# Mutating a minibinder against citrate lyase holo-[acyl-carrier protein] synthase

The target is citrate lyase holo-[acyl-carrier protein] synthase from Lactobacillales.

Target sequence: MSNYFQGKAVTLPEMLASREKRAALQHELLMKYPNASLLSATMNIPGPVKNTPALEKPFISLVETVRKELKDFFIIETNYFSRKTGLEFFLLAEISPELLKRKMVEIEEKHPQGRLVDLDVLWLDNNLLQSISRQDLGFPARRCLICSKDAKICGRARTHTIEEMQAKIASIIEQGKE

Starting binder sequence: QERIILELNESDMTAERILKKILEAIKEQGLSESDIIEFWFEDNNHLIIDLPGGLILEVRFIR

The predicted pose of the binder on its target:
Amino acid sequence: MSNYFQGKAVTLPEMLASREKRAALQHELLMKYPNASLLSATMNIPGPVKNTPALEKPFISLVETVRKELKDFFIIETNYFSRKTGLEFFLLAEISPELLKRKMVEIEEKHPQGRLVDLDVLWLDNNLLQSISRQDLGFPARRCLICSKDAKICGRARTHTIEEMQAKIASIIEQGKE
Amino acid sequence: QERIILELNESDMTAERILKKILEAIKEQGLSESDIIEFWFEDNNHLIIDLPGGLILEVRFIR
């Protein structure tokens, strides 16, 4: 079994700083092309280690699926970061935020590792960063990795241990291999 | 399970200022940064921090 979660631990200050950097980049990209839409893709990884080679392989596969799904739209810019704090992919394209989000929800649901990623869609309204949610488009909330409840319920309640969630993530990745 | 909710208007806050607010909330419980058992971003606007005694600090980011 590959070692998905062994590596450099990330601290809370590092994660907050990374979150800040990500928000700044999102705004910068959209200010350059204010009529475009931005995909901001991350992995939601439990535990202190957020990035390993074994985690990166499925993320790369997902990025390729995103590029294929968007082949008929003008892609202005992409950026890929393999950071200690996590894997990040940004794609700026000429497509409405609503259509982009519908396509990203489909990938989250259909891709073998789609449950492991957050495919966030952002746009600029009066120079203010805006996001569009599944609920804005009438989709049901994401399901918990382990049970059939909404992911937000389990995540906020900390219903499942880090070990349970890590085991499930590893299982999803192994089942998705050809 | 005991839960504390901290709402932060982040429109003018740096990551350092956010961290200070979180640590202040933890200190109000008689705890310190070293008492953090685990933290988890449920989504970009919700940070969940596990503390001793079954205590959860939920941080909500508001724009």

Every structure and binding effect here is a computer prediction, not a measurement.

## R3L and R63Y

What happens when two binder arginines become leucine and tyrosine? Predicted binding hardly changes, so the starting design remains the incumbent, the best design so far. In strand 1, L3 gives up the hydrogen bond that R3 makes to the backbone of target R156. At the binder's tail, neither R63 nor Y63 keeps hold of the target.

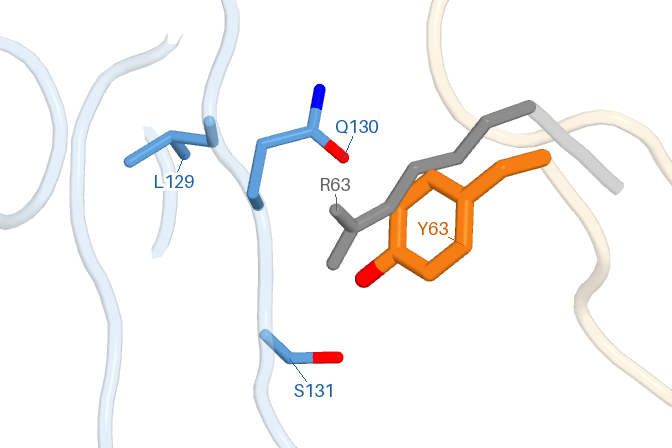
R63Y near target L129, Q130 and S131, with the old side chain gray, the new one orange and target residues blue. Here and below, any dashes link polar atoms that lie close in one sampled model; the text follows the consensus of the predictions, so the two can differ.

## L19K, N45D and E58D

How does a lysine in helix 1 fare alongside two new aspartates? The mutant is predicted to bind far worse and is discarded. Binder L19 rests against target L12, P13 and L16, whereas K19 reaches only P13. Positions 45 and 58 make little or no contact either way, so the likeliest cause is a charged side chain on a hydrophobic patch.

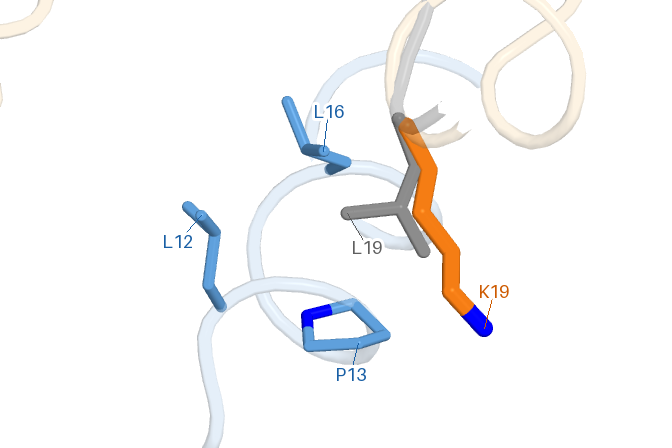
L19K beside target L12, P13 and L16.

## F41W and F61M

Can tryptophan in strand 2 and methionine near the tail replace two phenylalanines? The modelled interface deteriorates, and the incumbent stays. Binder F41 lies against target M15 and R19, while the larger W41 trades M15 for L16. Binder M61 still touches target R19. Losing the M15 contact may matter, though neither mutation is tested alone.

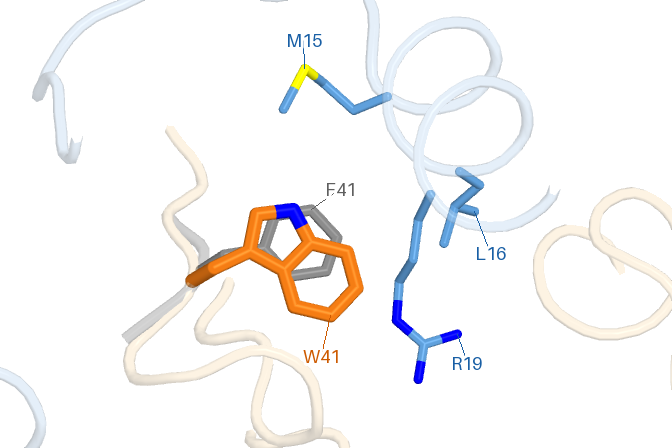
F41W with target M15, L16 and R19.

## M13R, I36V and F41Y

What follows from two loop mutations and a hydroxyl on the ring at position 41? The modelled interface deteriorates sharply, and none is kept. Binder Y41 retains target M15 and R19, while R13 and V36 lose faint contacts with target E20 and L12, respectively. Burying a hydroxyl can be costly, but these contacts do not explain so large a drop.

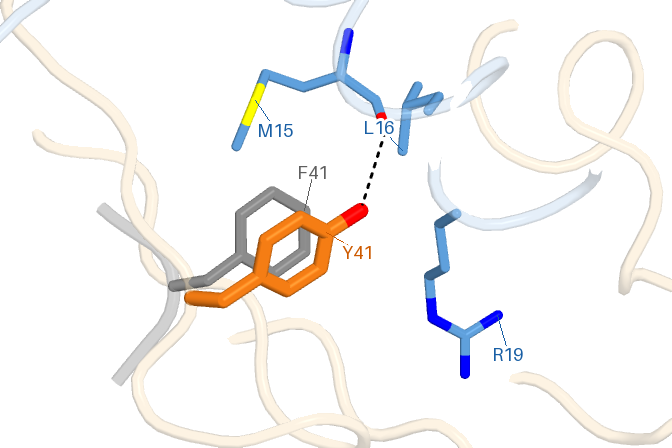
F41Y among target M15, L16 and R19.

## E10R, M13Y and F39L

What if a loop gains arginine and tyrosine while strand 2 loses a ring? This mutant is predicted to bind worse and is set aside. Reversing the charge at binder position 10 removes a salt bridge to target R19, and Y13 finds no lasting partner. Binder L39 keeps target L12 and M15 and adds a backbone hydrogen bond to K50, but loses T11. The losses apparently outweigh the gains.

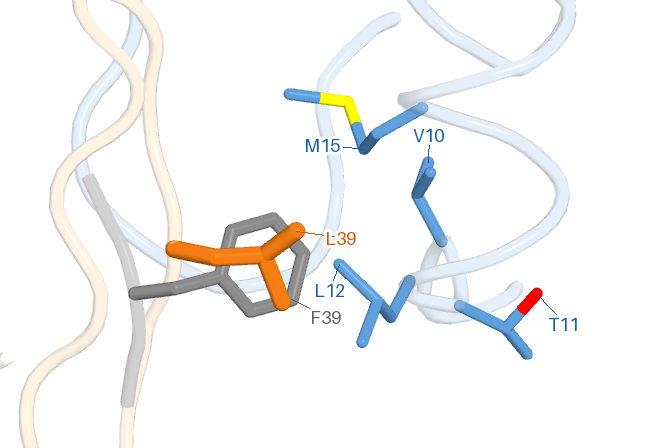
F39L next to target V10, T11, L12 and M15.

## N44Y and H46L

Does it matter if a loop asparagine becomes tyrosine and a strand 3 histidine becomes leucine? The modelled interface holds level, so the incumbent stands. Binder Y44 preserves the backbone hydrogen bond to target R19 and also leans on R19 and A23. Binder L46 touches target R156 but cannot replace histidine's hydrogen bond to it. Gain and loss may cancel.

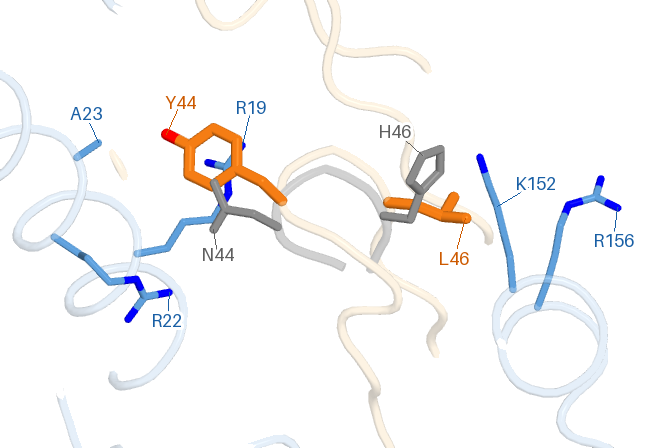
N44Y and H46L with target R19, R22, A23, K152 and R156.

## I22F, E42K and N44F

How does the binder respond to two new phenylalanines and a charge reversal in strand 2? It is predicted to bind far worse, and the mutant is dropped. It cannot be placed reliably on the target, so its contacts are unknown. In the incumbent, E42 sits by target K152 and forms a salt bridge with R156, so lysine could be repelled. The added bulk in helix 1 or at loop position 44 could also be responsible.

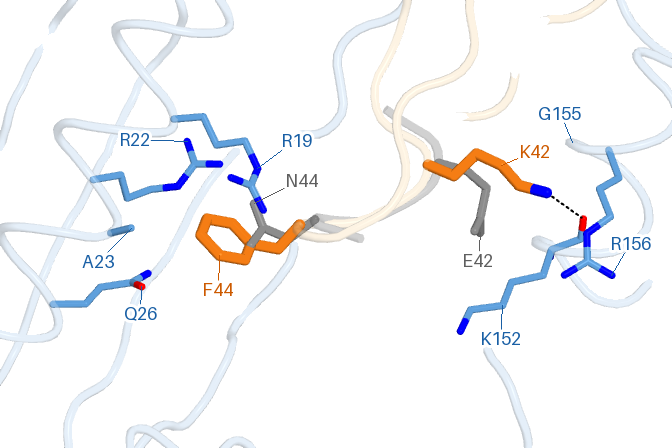
E42K and N44F shown with target R19, R22, A23, Q26, K152 and R156.

## N44M, G53E and I56L

What do methionine and glutamate in the loops do, together with leucine in strand 4? The modelled interface improves, making this mutant the incumbent. Binder M44 keeps the backbone hydrogen bond to target R19 and reaches L122. Binder L56 settles against target R156, which I56 only grazes, while E53 has no stable contact. Extra nonpolar contact plausibly helps, though no single mutation can take the credit.

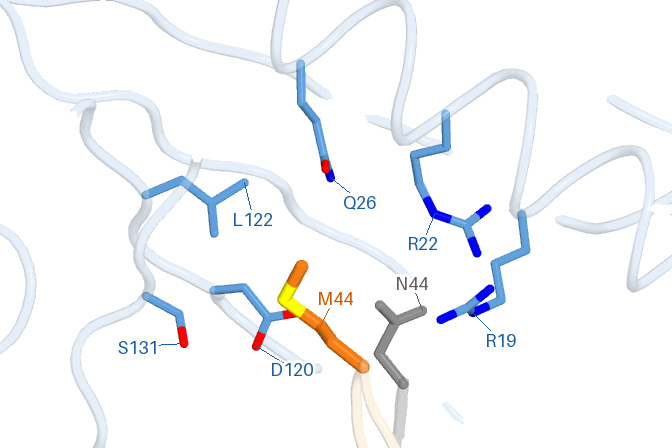
N44M amid target R19, R22, Q26, D120, L122 and S131.

## L19H and E38D

What comes of histidine in helix 1 and a shorter acid in strand 2? The pair is predicted to bind better, and both mutations carry forward. Unlike the earlier lysine, binder H19 covers target L12, P13 and L16, as a flat, largely uncharged ring can. Binder D38 stays against target I162 and gains a salt bridge to R158, a possible source of the improvement.

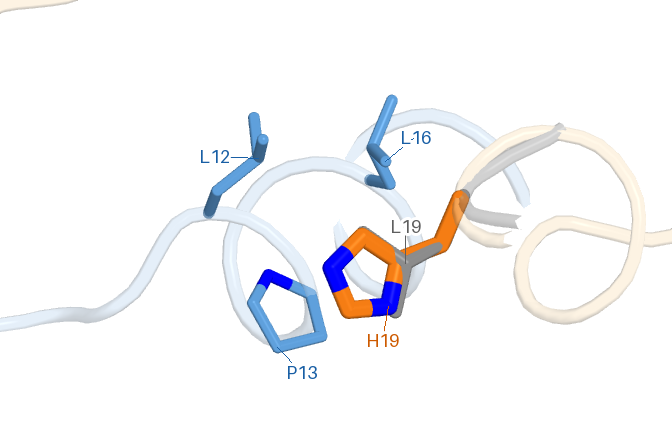
L19H facing target L12, P13 and L16.

## M13T, F39M and F61W

How do a loop threonine, a flexible side chain in strand 2 and a larger ring near the tail combine? They improve the modelled interface, and all three join the incumbent. Binder M39 retains target T11, L12 and M15 and adds a backbone hydrogen bond to K50. Binder W61 spans target L16 as well as R19, while T13 only brushes target E20, as before.

Elsewhere, binder I22 and I36 close in on target L12. Broader hydrophobic coverage seems to outweigh the lost salt bridge between binder E10 and target R19.

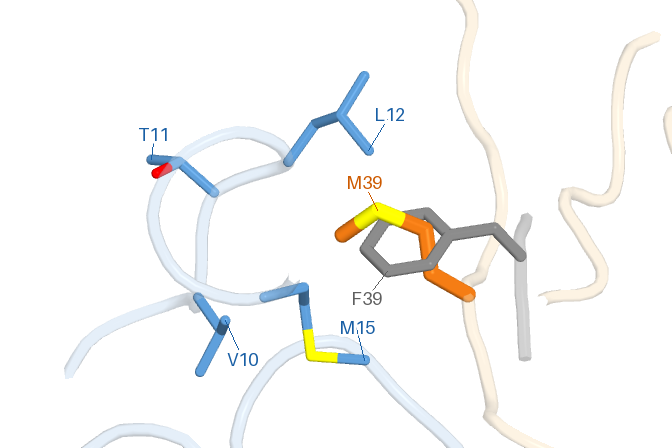
F39M alongside target V10, T11, L12 and M15.

## R3L, H19Y and E42R

What results from leucine in strand 1, tyrosine in helix 1 and arginine in strand 2? Predicted binding is about the same, and the incumbent remains. Binder Y19 covers the same target residues as histidine. Binder R42 loses the salt bridge to target R156 and brings positive charge near it and K152, while binder L3 removes a similar repulsion. These effects may offset each other, so a positive residue at 42 is not always ruinous.

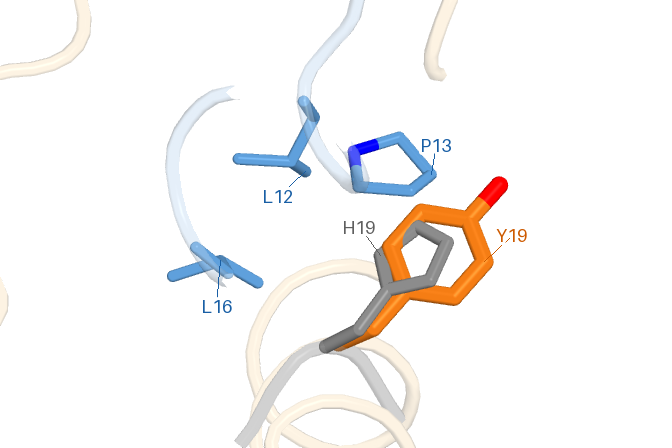
H19Y by target L12, P13 and L16.

## I37A, M44R and R63E

Does trimming a strand 2 residue while changing two loop charges make a difference? The modelled interface is no better or worse, so nothing is adopted. In the incumbent, M44 now lies along target R19, R22, A23 and Q26. Binder R44 instead contacts target L122 and L129, keeping its backbone bond to R19 despite their like charges. Positions 37 and 63 stay peripheral.

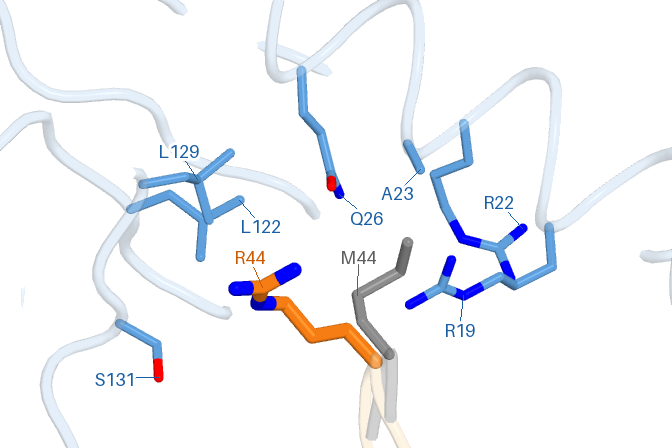
M44R with target R19, R22, A23, Q26, L122 and L129.

## T13I, I22W and I48Y

What if a loop gains isoleucine while helix 1 and strand 3 gain aromatic rings? The mutant is predicted to bind worse and is not retained. Binder I22 touches target L12 and L16, but W22 touches only L12, and binder H19 loses L16 too. Binder Y48 gains a hydrogen bond to target R156, and I13 stays marginal. The bulky tryptophan may disturb how the helix sits.

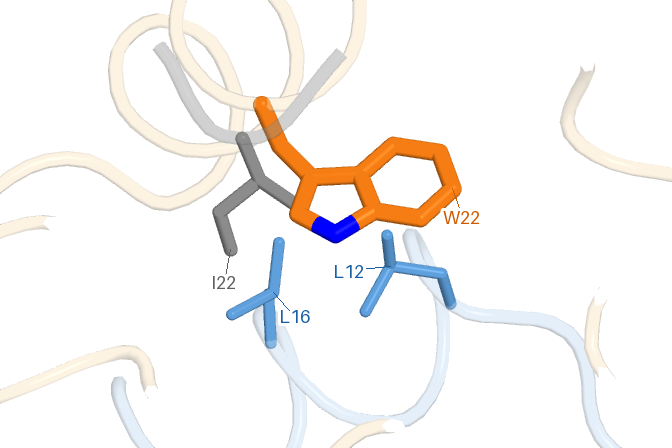
I22W near target L12 and L16.

## M39E and F41Y

How do two more polar side chains fare in strand 2? With them the modelled interface deteriorates, leaving the incumbent in place. Binder E39 keeps target M15 but loses T11, L12 and the backbone bond to K50. Binder Y41 adds a hydrogen bond to the backbone of target M15. A carboxylate probably suits this nonpolar surface poorly, though the tyrosine may share the blame.

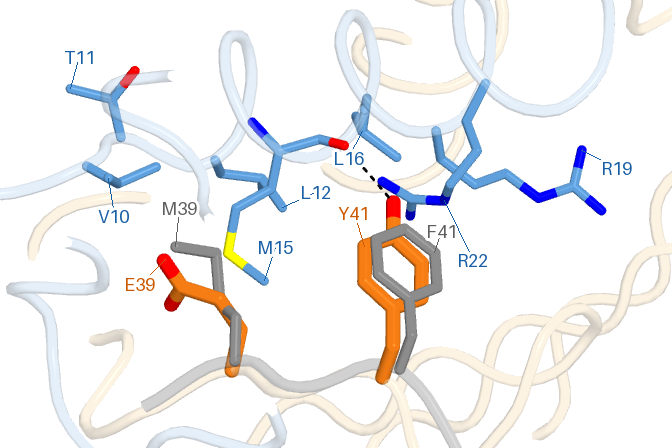
M39E and F41Y with target T11, L12, M15, L16 and R19.

## I18A and L57V

What does shrinking hydrophobic residues in helix 1 and strand 4 do? It leaves predicted binding essentially unchanged, and neither mutation is kept. Binder A18 still reaches target L16, and position 57 has no regular contact in either form. Isoleucine's extra carbons at 18 appear dispensable for the interface.

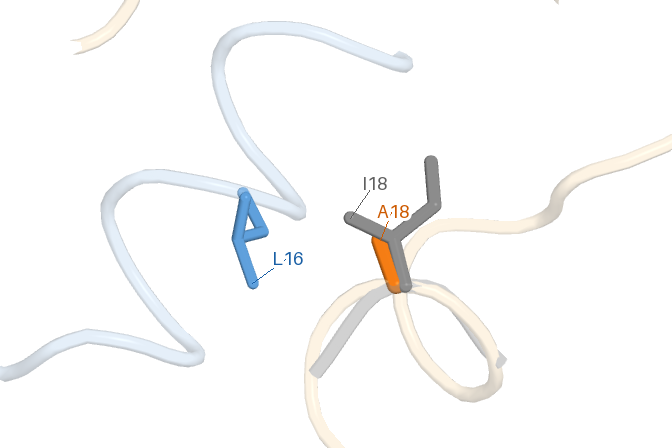
I18A beside target L16.

## K27A, F41Y and E58R

What happens when tyrosine at 41 accompanies a helix alanine and a charge reversal in strand 4? The incumbent stays, because this mutant is predicted to bind worse. Binder E58 now forms a salt bridge with target R156, which R58 replaces with a likely repulsion. Binder Y41 again bonds to the backbone of target M15, and position 27 makes no lasting contact. Either R58 or Y41 could account for the decline.

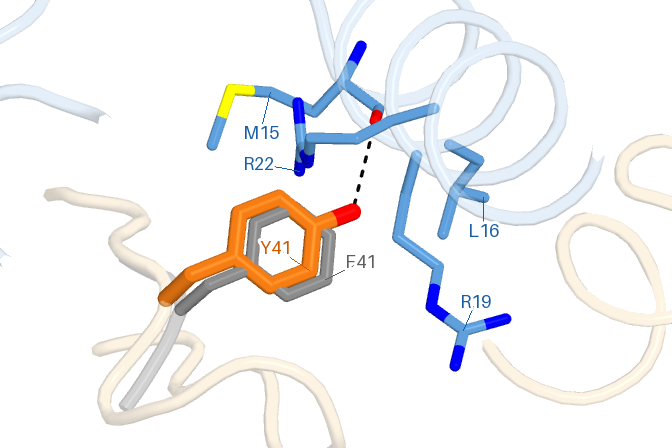
F41Y near target M15, L16, R19 and R22.

## I18A and H46T

How does alanine at 18 behave when paired with threonine in strand 3? The modelled interface is much as before, and the incumbent is retained. Binder A18 again touches target L16, while T46, like the incumbent's H46, only skims target R156. Neither position seems to need its larger side chain here.

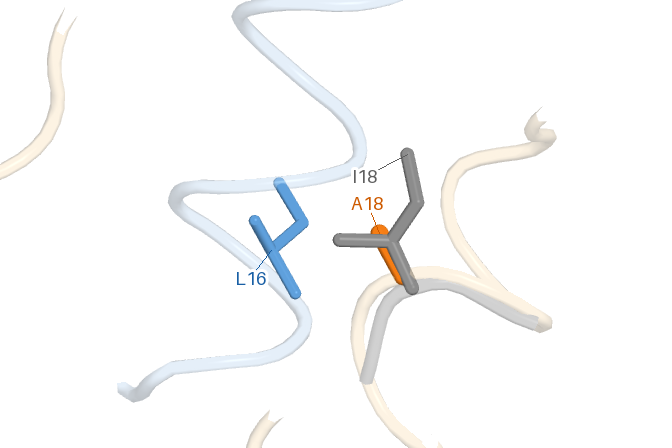
I18A shown with target L16.

## The final design and what the target wants

The best design overall carries M13T, L19H, E38D, F39M, N44M, G53E, I56L and F61W. It is predicted to bind far better than the start, with a confidently modelled interface.

Final binder sequence: QERIILELNESDTTAERIHKKILEAIKEQGLSESDIIDMWFEDMNHLIIDLPEGLLLEVRWIR

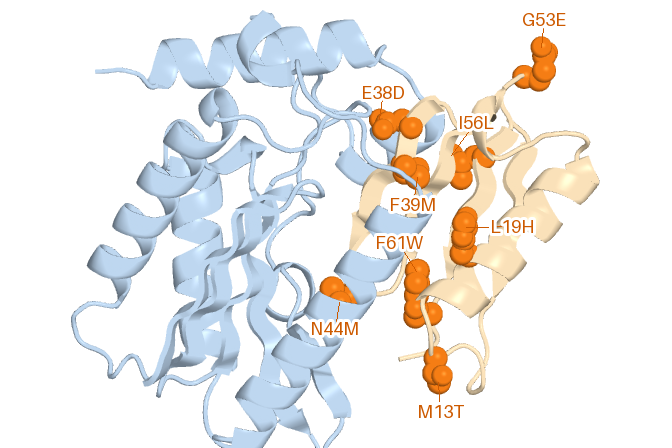
The final complex, with the target pale blue, the binder pale orange and side chains that differ from the start as orange spheres.

The predictions favor covering target L12, P13, M15 and L16 with uncharged side chains. On the binder, that means histidine, tyrosine or leucine at 19, isoleucine at 22, methionine at 39, phenylalanine at 41 and tryptophan at 61. Binder position 44 supplies a backbone hydrogen bond to target R19 and accepts several side chains, with methionine in the best design.

They also favor acids facing the target's basic residues. In the final model, binder D38 pairs with target K50, binder D50 with target R158, and binder E42 and E58 with target R156. Binder L56 adds nonpolar contact with both of those arginines.

The predictions argue against lysine at binder position 19, glutamate at 39, arginine at 58, large aromatics at 22, and tyrosine or tryptophan at 41. Since every mutant combines mutations, each of these preferences is an inference.